Side-chain replacements in a minibinder against dbpA

The target is the ATP-independent RNA helicase dbpA.

Target sequence: MFCNTKKDCQAVCDALTEAGQSALSLHGDLEQRDRDQTLVRFANGSARVLVATDVAARGLDIKSLELVVNYELAWDPEVHVHRIGRTARAGNSGLAISFCAPEEAQRANILAEMLQIKLNWVDAPANVSIVPLAAEMATLCIDGGKKAKMRPGDVLGALTGDIGLDGADIGKIAVHPAHVYVAVRQSVAHKAWKQLQNGKIKGKNCKVRLLK

Starting binder sequence: HKTQREILKDGVTLTAIAGKVFKKKLKRNGVKEKDLHQKIFIFFIDDNNDIPINEKNRKASELFEEIVKERQ

The predicted pose of the binder on its target:
């Protein structure tokens, strides 16, 4: 989901979270570690919705977005085209949904002309039951990373061997300089966290956090 | 992976929640109660930048409205 301002980005993300949705915000006030964790979580399925500003989303390499929602039209139509171009990658079609305020109608018409489409207007949903967008995965953050010479196989071996998790319950493993991020299915996340924190990886005790 | 219907269900959830925030923003900006209706538009995007088929887009909008009615 795209917002033009950090304030709206945070407000929309807070509303999604209060309604029980798996949402994270991405904007320029985040520290690099928080940005890295947000991107890892969205990429591995530990977060279902990313609420971002255009600047914060620049250079973002997330493959195959299914849906782009624009909380508001971009000020520049060319920026708006780049927002929606993040869906429909790799030969797939994608969907875009945009809110339009009354004062934004002219920008919507310019966008429609640029895309050579006819707009189909509908009312925004009101008084509807909310079906949660549930995250399938949770992310474990393990201290160590490349600096501790940790490899994906070391983490995978600890989870499937000593802890006895099914390999099908383990998702992406991302090795960063000081941390390893591991996706696990929600159903095994608490067990994996507790047992991994009390165990050893490469013969070392490691601090493990379950990212909220 | 997900079907068009499953993606539009997610779209209904997201726009329903964000629409409340958007409506509050419009009220703060002095938009009158009678003009607080929120419009959205939905369209397909192809990877090779082809223009989406207008009939396909119309059907997606109709399906979106169908999902809204099911949840009311």
């Amino acid at each position: 989901m795209f917002c033009n301002t950090k304030k709206d980005c945070q407000a929309v993300c807070d509303a999604l979270t209060e309604a029980g949705q798996s949402a994270l915000s991405l904007h320029g006030d985040l520290e690099q570690r928080d940005r890295d964790q947000t991107l890892v979580r969205f990429a591995n399925g530990s977060a279902r919705v990313l609420v971002a500003t255009d600047v914060a989303a620049r250079g973002l390499d997330i493959k195959s977005l299914e849906l782009v929602v624009n909380y508001e039209l971009a000020w520049d139509p060319e920026v708006h085209v780049h927002r929606i171009g993040r869906t429909a990658r790799a030969g797939n079609s994608g969907l875009a949904i945009s809110f339009c305020a009354p004062e934004e109608a002219q920008r919507a018409n310019i966008l429609a002309e640029m895309l050579q489409i006819k707009l189909n207007w509908v009312d925004a949903p009101a008084n509807v039951s909310i079906v949660p967008l549930a995250a399938e995965m949770a992310t474990l953050c393990i201290d160590g990373g490349k600096k501790a010479k940790m490899r994906p196989g070391d983490v995978l071996g600890a989870l499937t061997g000593d802890i006895g998790l099914d390999g099908a319950d383990i998702g992406k493993i991302a090795v960063h300089p000081a941390h390893v991020y591991v996706a696990v299915r929600q159903s095994v996340a608490h067990k994996a966290w507790k047992q991994l924190q009390n165990g050893k990886i490469k013969g070392k005790n490691c601090k493990v956090r379950l990212l909220k | 992976h997900k079907t068009q219907r499953e993606i539009l269900k997610d779209g209904v959830t997201l726009t329903a929640i964000a629409g409340k925030v958007f409506k509050k923003k419009l009220k703060r900006n002095g938009v009158k109660e009678k003009d607080l209706h929120q419009k959205i538009f939905i369209f397909f995007i192809d990877d090779n930048n082809d223009i989406p088929i207008n009939e396909k887009n119309r059907k997606a909008s109709e399906l979106f409205e169908e999902i809204v009615k099911e949840r009311q």

All structures and binding outcomes described here are computed predictions, not measurements.

1. Would dropping the binder replacement N57D from consideration mean missing a better binder? Result: No, predicted binding is about the same. N57, in the binder's second helix, only grazes target I117 and N120, and aspartate keeps just the faint contact with N120. So marginal a position probably has little use for a charge. The starting sequence remains the working design, against which the next candidate is judged.

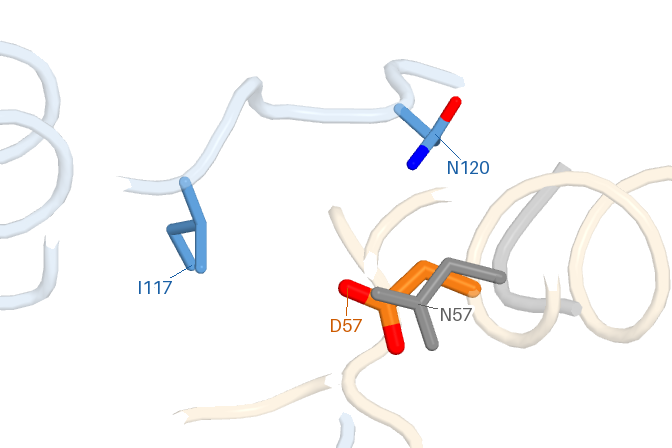
N57D beside target I117 and N120, with the old side chain in gray, the new one in orange and target residues in blue. These views use one predicted model apiece and draw its polar contacts as dashes; only those that persist from model to model count as bonds in the text.

2. Does Q38V weaken or strengthen predicted binding? Result: It strengthens it. In the loop before the binder's strand, valine keeps the glutamine's contact and backbone hydrogen bond with target A124, and also rests against target F99. A compact nonpolar side chain plausibly suits that aromatic ring better than an amide does. Q38V joins the working design.

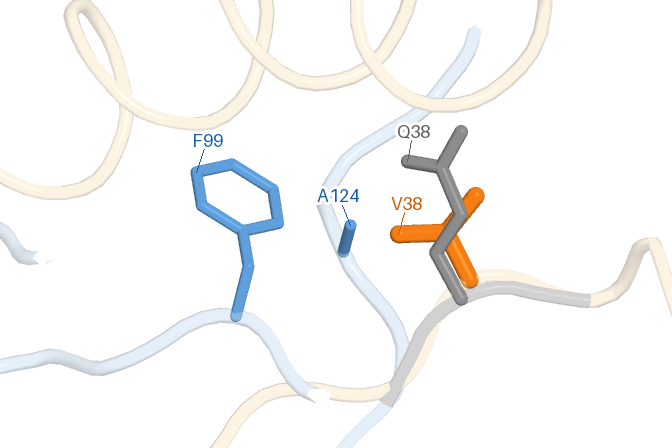
Q38V with target F99 and A124.

3. Is the candidate with K2Y, T15D and A16Y predicted to improve on the working design? Result: No, it is a step backward. Near the binder's N terminus, Y2 still touches target E66 and removes a like charge near target R48. In the first helix, Y16 leans on target P125, A126, V128 and I130, a patch alanine hardly reaches. D15 puts a carboxylate in threonine's place against the nonpolar target residues I97, F99 and P125. Burying that charge is a likely cost, but the replacements are not tested separately. None is kept.

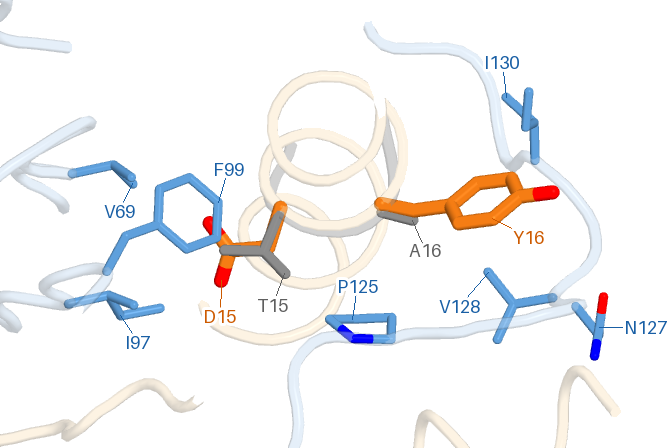
T15D and A16Y among target I97, F99, P125, V128 and I130.

4. Gain, loss or no change from F43Q? Result: A predicted gain. On the binder's strand, phenylalanine lies against target I84, A96, L115 and I117. Glutamine keeps the I117 contact and the backbone hydrogen bond to A96, gives up the other packing, and forms a hydrogen bond to target H80. A polar partner for this histidine appears to be worth more than the lost nonpolar contact. F43Q is carried forward.

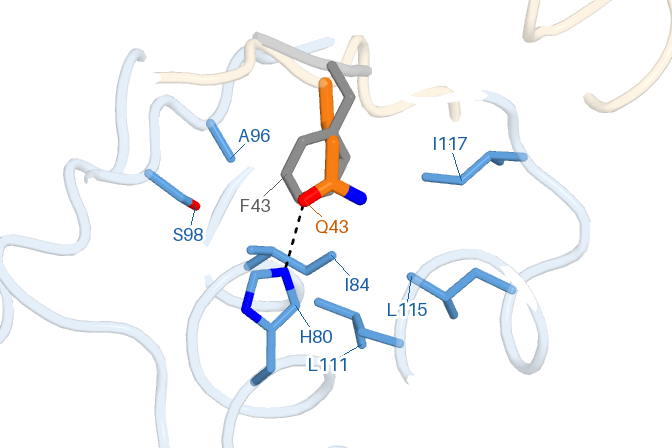
F43Q with target H80, I84, A96, L115 and I117.

5. Would the K2R candidate outcompete the working design for the target? Result: Probably not, as they are predicted to be evenly matched. At this loop position, lysine and arginine each form a salt bridge with target E66 while sitting near the positive target R48. The same attraction and repulsion persist, and the binder keeps K2.

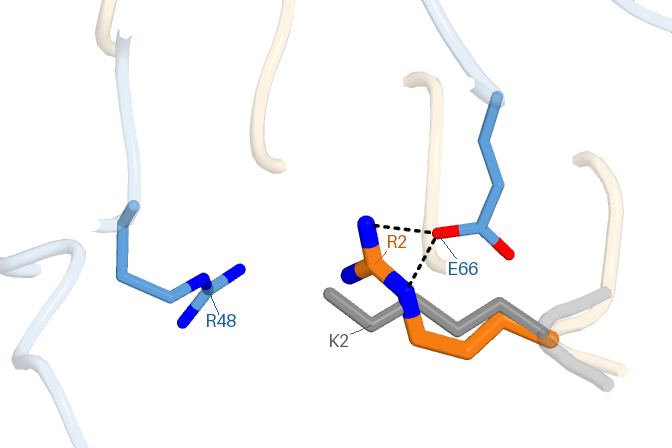
K2R near target R48 and E66.

6. Would passing over R58T mean missing a better binder? Result: No, it is expected to bind about as well. R58, in the binder's second helix, brushes target N120, whereas threonine forms a hydrogen bond to it. A bond at the rim of the interface may merely replace one to water. The working design is unchanged.

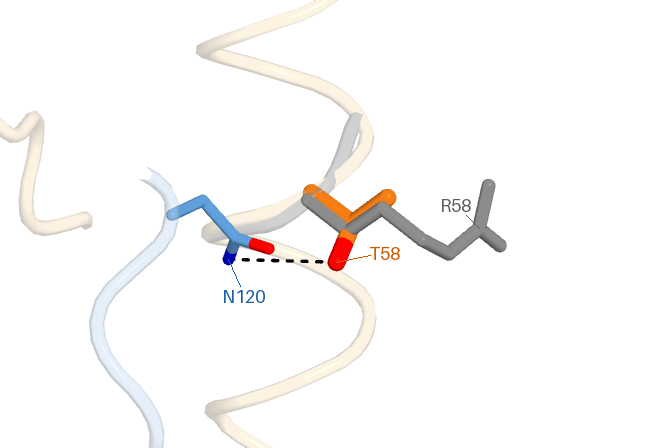
R58T beside target N120.

7. Does F22A make modelled binding weaker or stronger? Result: Neither, it holds steady. F22, in the binder's first helix, covers target Y71, F99, C100 and A101. Alanine retains only the contact and backbone hydrogen bond with Y71. The ring seems dispensable, though the contacts do not explain why losing it costs so little. F22A is not adopted.

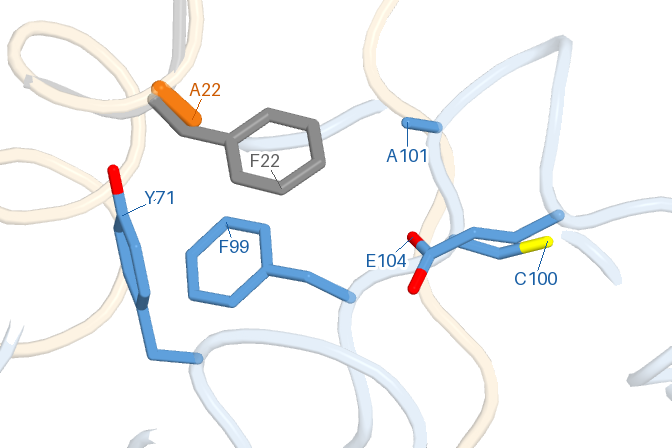
F22A with target Y71, F99, C100 and A101.

8. Is N54G predicted to be an improvement on the working design? Result: No, the two are roughly equal. N54, in the binder's second helix, touches target I117 and forms a hydrogen bond to the backbone of target K118. Glycine loses both and only skims target N120, which suggests that those interactions contribute little. Asparagine stays.

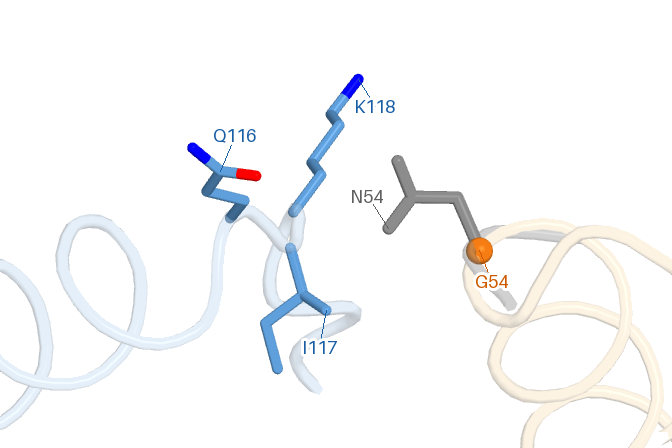
N54G near target Q116, I117 and K118.

9. Does F44I bring a gain, a loss or no change? Result: No change is predicted. The binder's F44 extends from the strand to target S93 and L95, while isoleucine makes only glancing contact with target G94 and L95. Aromatic bulk appears unnecessary here, but the candidate offers no advantage and is set aside.

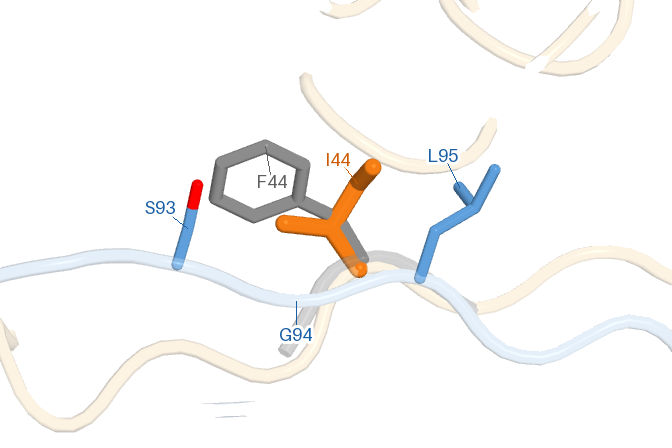
F44I beside target S93, G94 and L95.

10. Would R71L beat the working design in competition for the target? Result: Probably not, since their computed binding is similar. At the end of the binder's second helix, leucine loses arginine's contact with target V131 but still touches target V128 and pairs with the backbone of target S129. That backbone pairing needs no particular side chain, which may explain the tolerance. The binder retains R71.

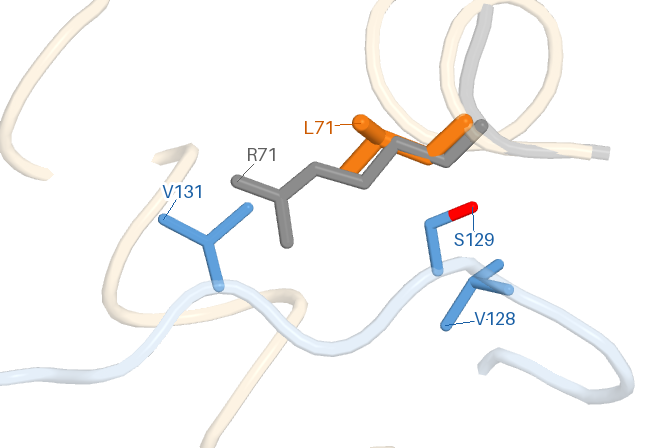
R71L with target V128, S129 and V131.

11. Would leaving out the candidate with V12L, F22L and F44V mean missing a better binder? Result: Yes, it is predicted to bind better. In the binder's first helix, L12 keeps valine's contact with target P125 and extends to target V128, while L22 holds target Y71 and F99 but lets go of C100 and A101. On the strand, V44 keeps target L95 and loses S93. Elsewhere, binder L14 gains contact with target V69. The aliphatic side chains may fit these largely nonpolar surfaces better, although no single replacement can be credited. All three enter the working design.

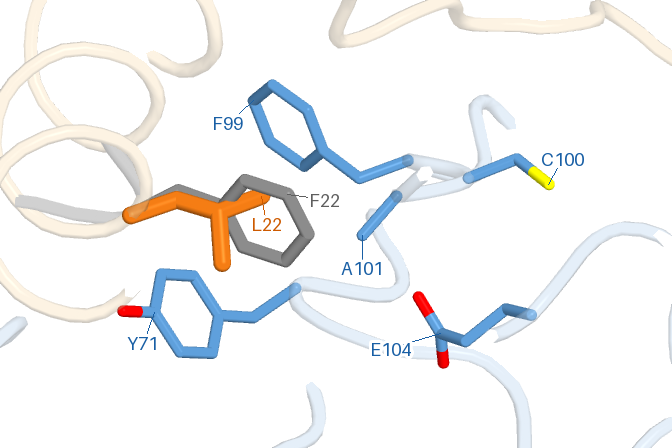
F22L with target Y71, F99, C100 and A101.

12. Do A18I, I45L and Q72Y together weaken or strengthen predicted binding? Result: They weaken it. In the binder's first helix, I18 adds target V12 and L16 to alanine's contacts with target M1, Y71 and F99. On the strand, L45 gains target I84 but loses A88 and A96. At the C terminus, Y72 lies against target N127 and V128, without glutamine's hydrogen bond to the target A126 backbone. Crowding at position 18, a poorer fit at 45 or the missing bond could each be responsible. None of these replacements is kept.

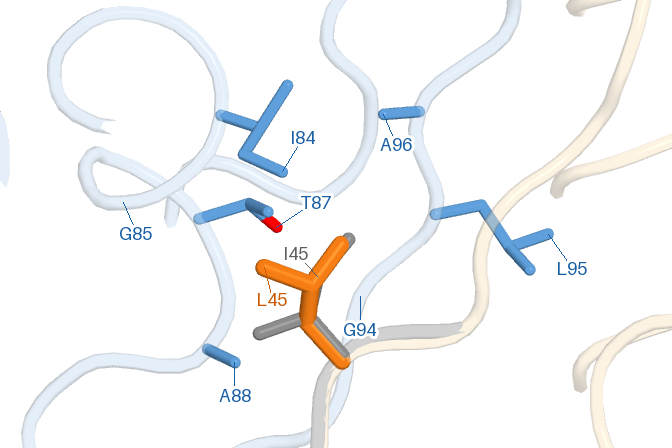
I45L among target I84, T87, A88, G94, L95 and A96.

13. Is the N54Y candidate expected to improve on the working design? Result: No, it comes out about level. Tyrosine gives up asparagine's contact and hydrogen bond with target K118 and scarcely reaches target N120. As with glycine, this second-helix position seems to matter little. The binder keeps N54.

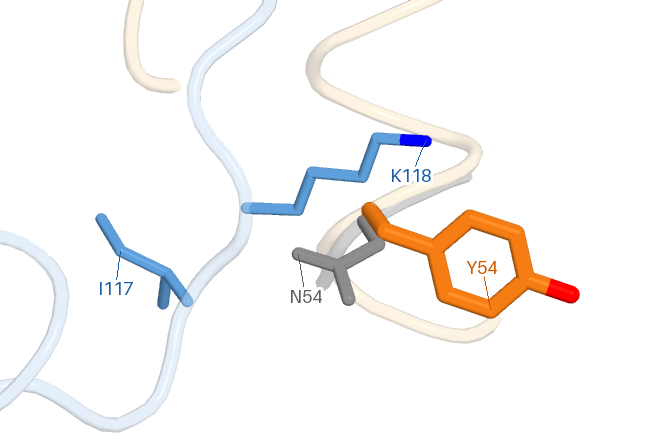
N54Y near target I117 and K118.

14. Gain, loss or no change from F64S? Result: A large predicted loss. F64 reaches from the binder's second helix to target V122 and P125, whereas the small, polar serine only grazes target N120 and V122. Distant contacts change too, including loss of the salt bridge between binder D10 and target R48. The ring plausibly both fills a nonpolar space and helps hold the binder in position. F64 stays.

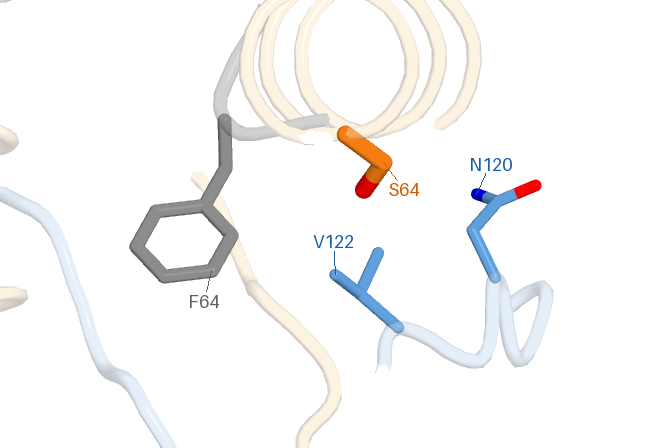
F64S near target N120 and V122, with the old binder laid onto the new pose.

15. Would the V44R candidate outcompete the working design? Result: Probably not, as the predictions put them on a par. Arginine touches target L95 from the binder's strand just as valine does, perhaps using its aliphatic stem and leaving its charge in water. Valine is retained.

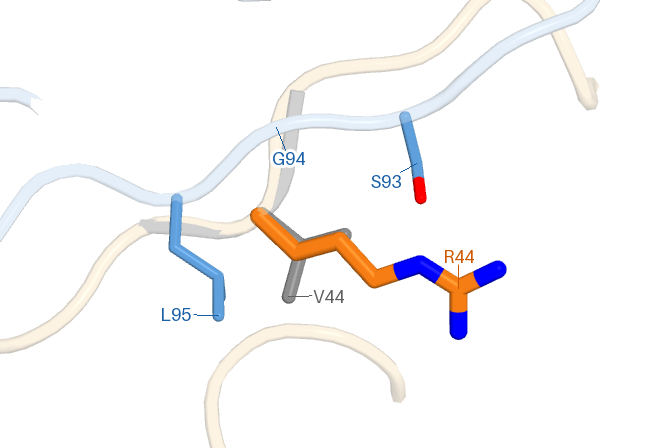
V44R beside target S93, G94 and L95.

16. Would dropping the candidate with T13F, K39R and Q43Y mean missing a better binder? Result: No, predicted binding declines. In the binder's first helix, F13 touches target Q21, I130, V131 and P132, but lacks threonine's hydrogen bond to the V131 backbone and its contact with target L133. On the strand, R39 loses lysine's salt bridge to target D123, and Y43 trades the hydrogen bond to target H80 for contact with target I84 and A96. The added bulk apparently fails to repay the lost polar interactions, though each replacement's share is unknown. The working design is unchanged.

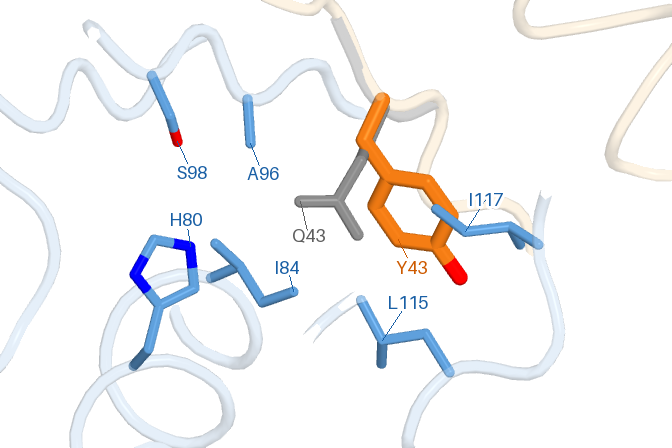
Q43Y with target H80, I84, A96 and I117.

The best design overall carries V12L, F22L, Q38V, F43Q and F44V, and is predicted to bind far better than the start, with a confidently modelled interface.

Final binder sequence: HKTQREILKDGLTLTAIAGKVLKKKLKRNGVKEKDLHVKIFIQVIDDNNDIPINEKNRKASELFEEIVKERQ

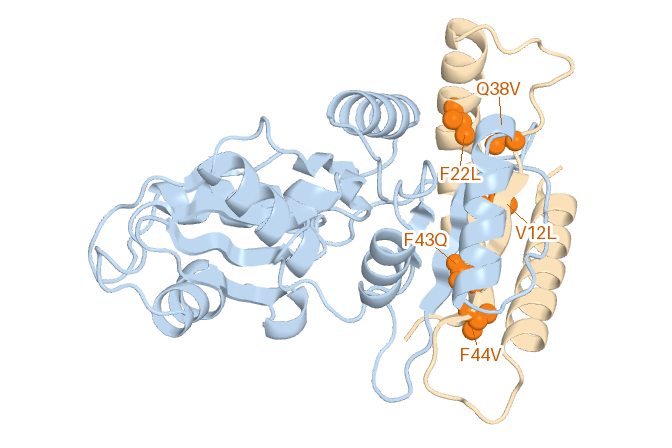
The whole final complex, with the target in pale blue, the binder in pale orange and side chains that differ from the start as orange spheres.

What does this target want from a binder? The predictions favor a strand, binder residues 39 to 45, whose backbone pairs with target G94, A96, S98 and C100, with nonpolar I40, F41 and I45 lying against the surface. The binder's first helix adds nonpolar contact through I7, L14, I17 and A18, although these strand and helix roles rest mainly on modelled contacts. Single replacements give the clearest preferences: a compact nonpolar residue at binder position 38 beside target F99, a glutamine at 43 that can form a hydrogen bond to target H80, and a large nonpolar side chain at 64 against target V122 and P125.

More tentatively, the predictions favor binder L12, L22 and V44 as a set, along with keeping T13 and K39 for their polar interactions. Single replacements at binder positions 2, 22, 44, 54, 57, 58 and 71 make little predicted difference. The change most strongly disfavored is a small polar residue at 64. A charge at 15 and extra bulk at 13, 16 or 18 also call for caution, though each is seen only alongside other replacements.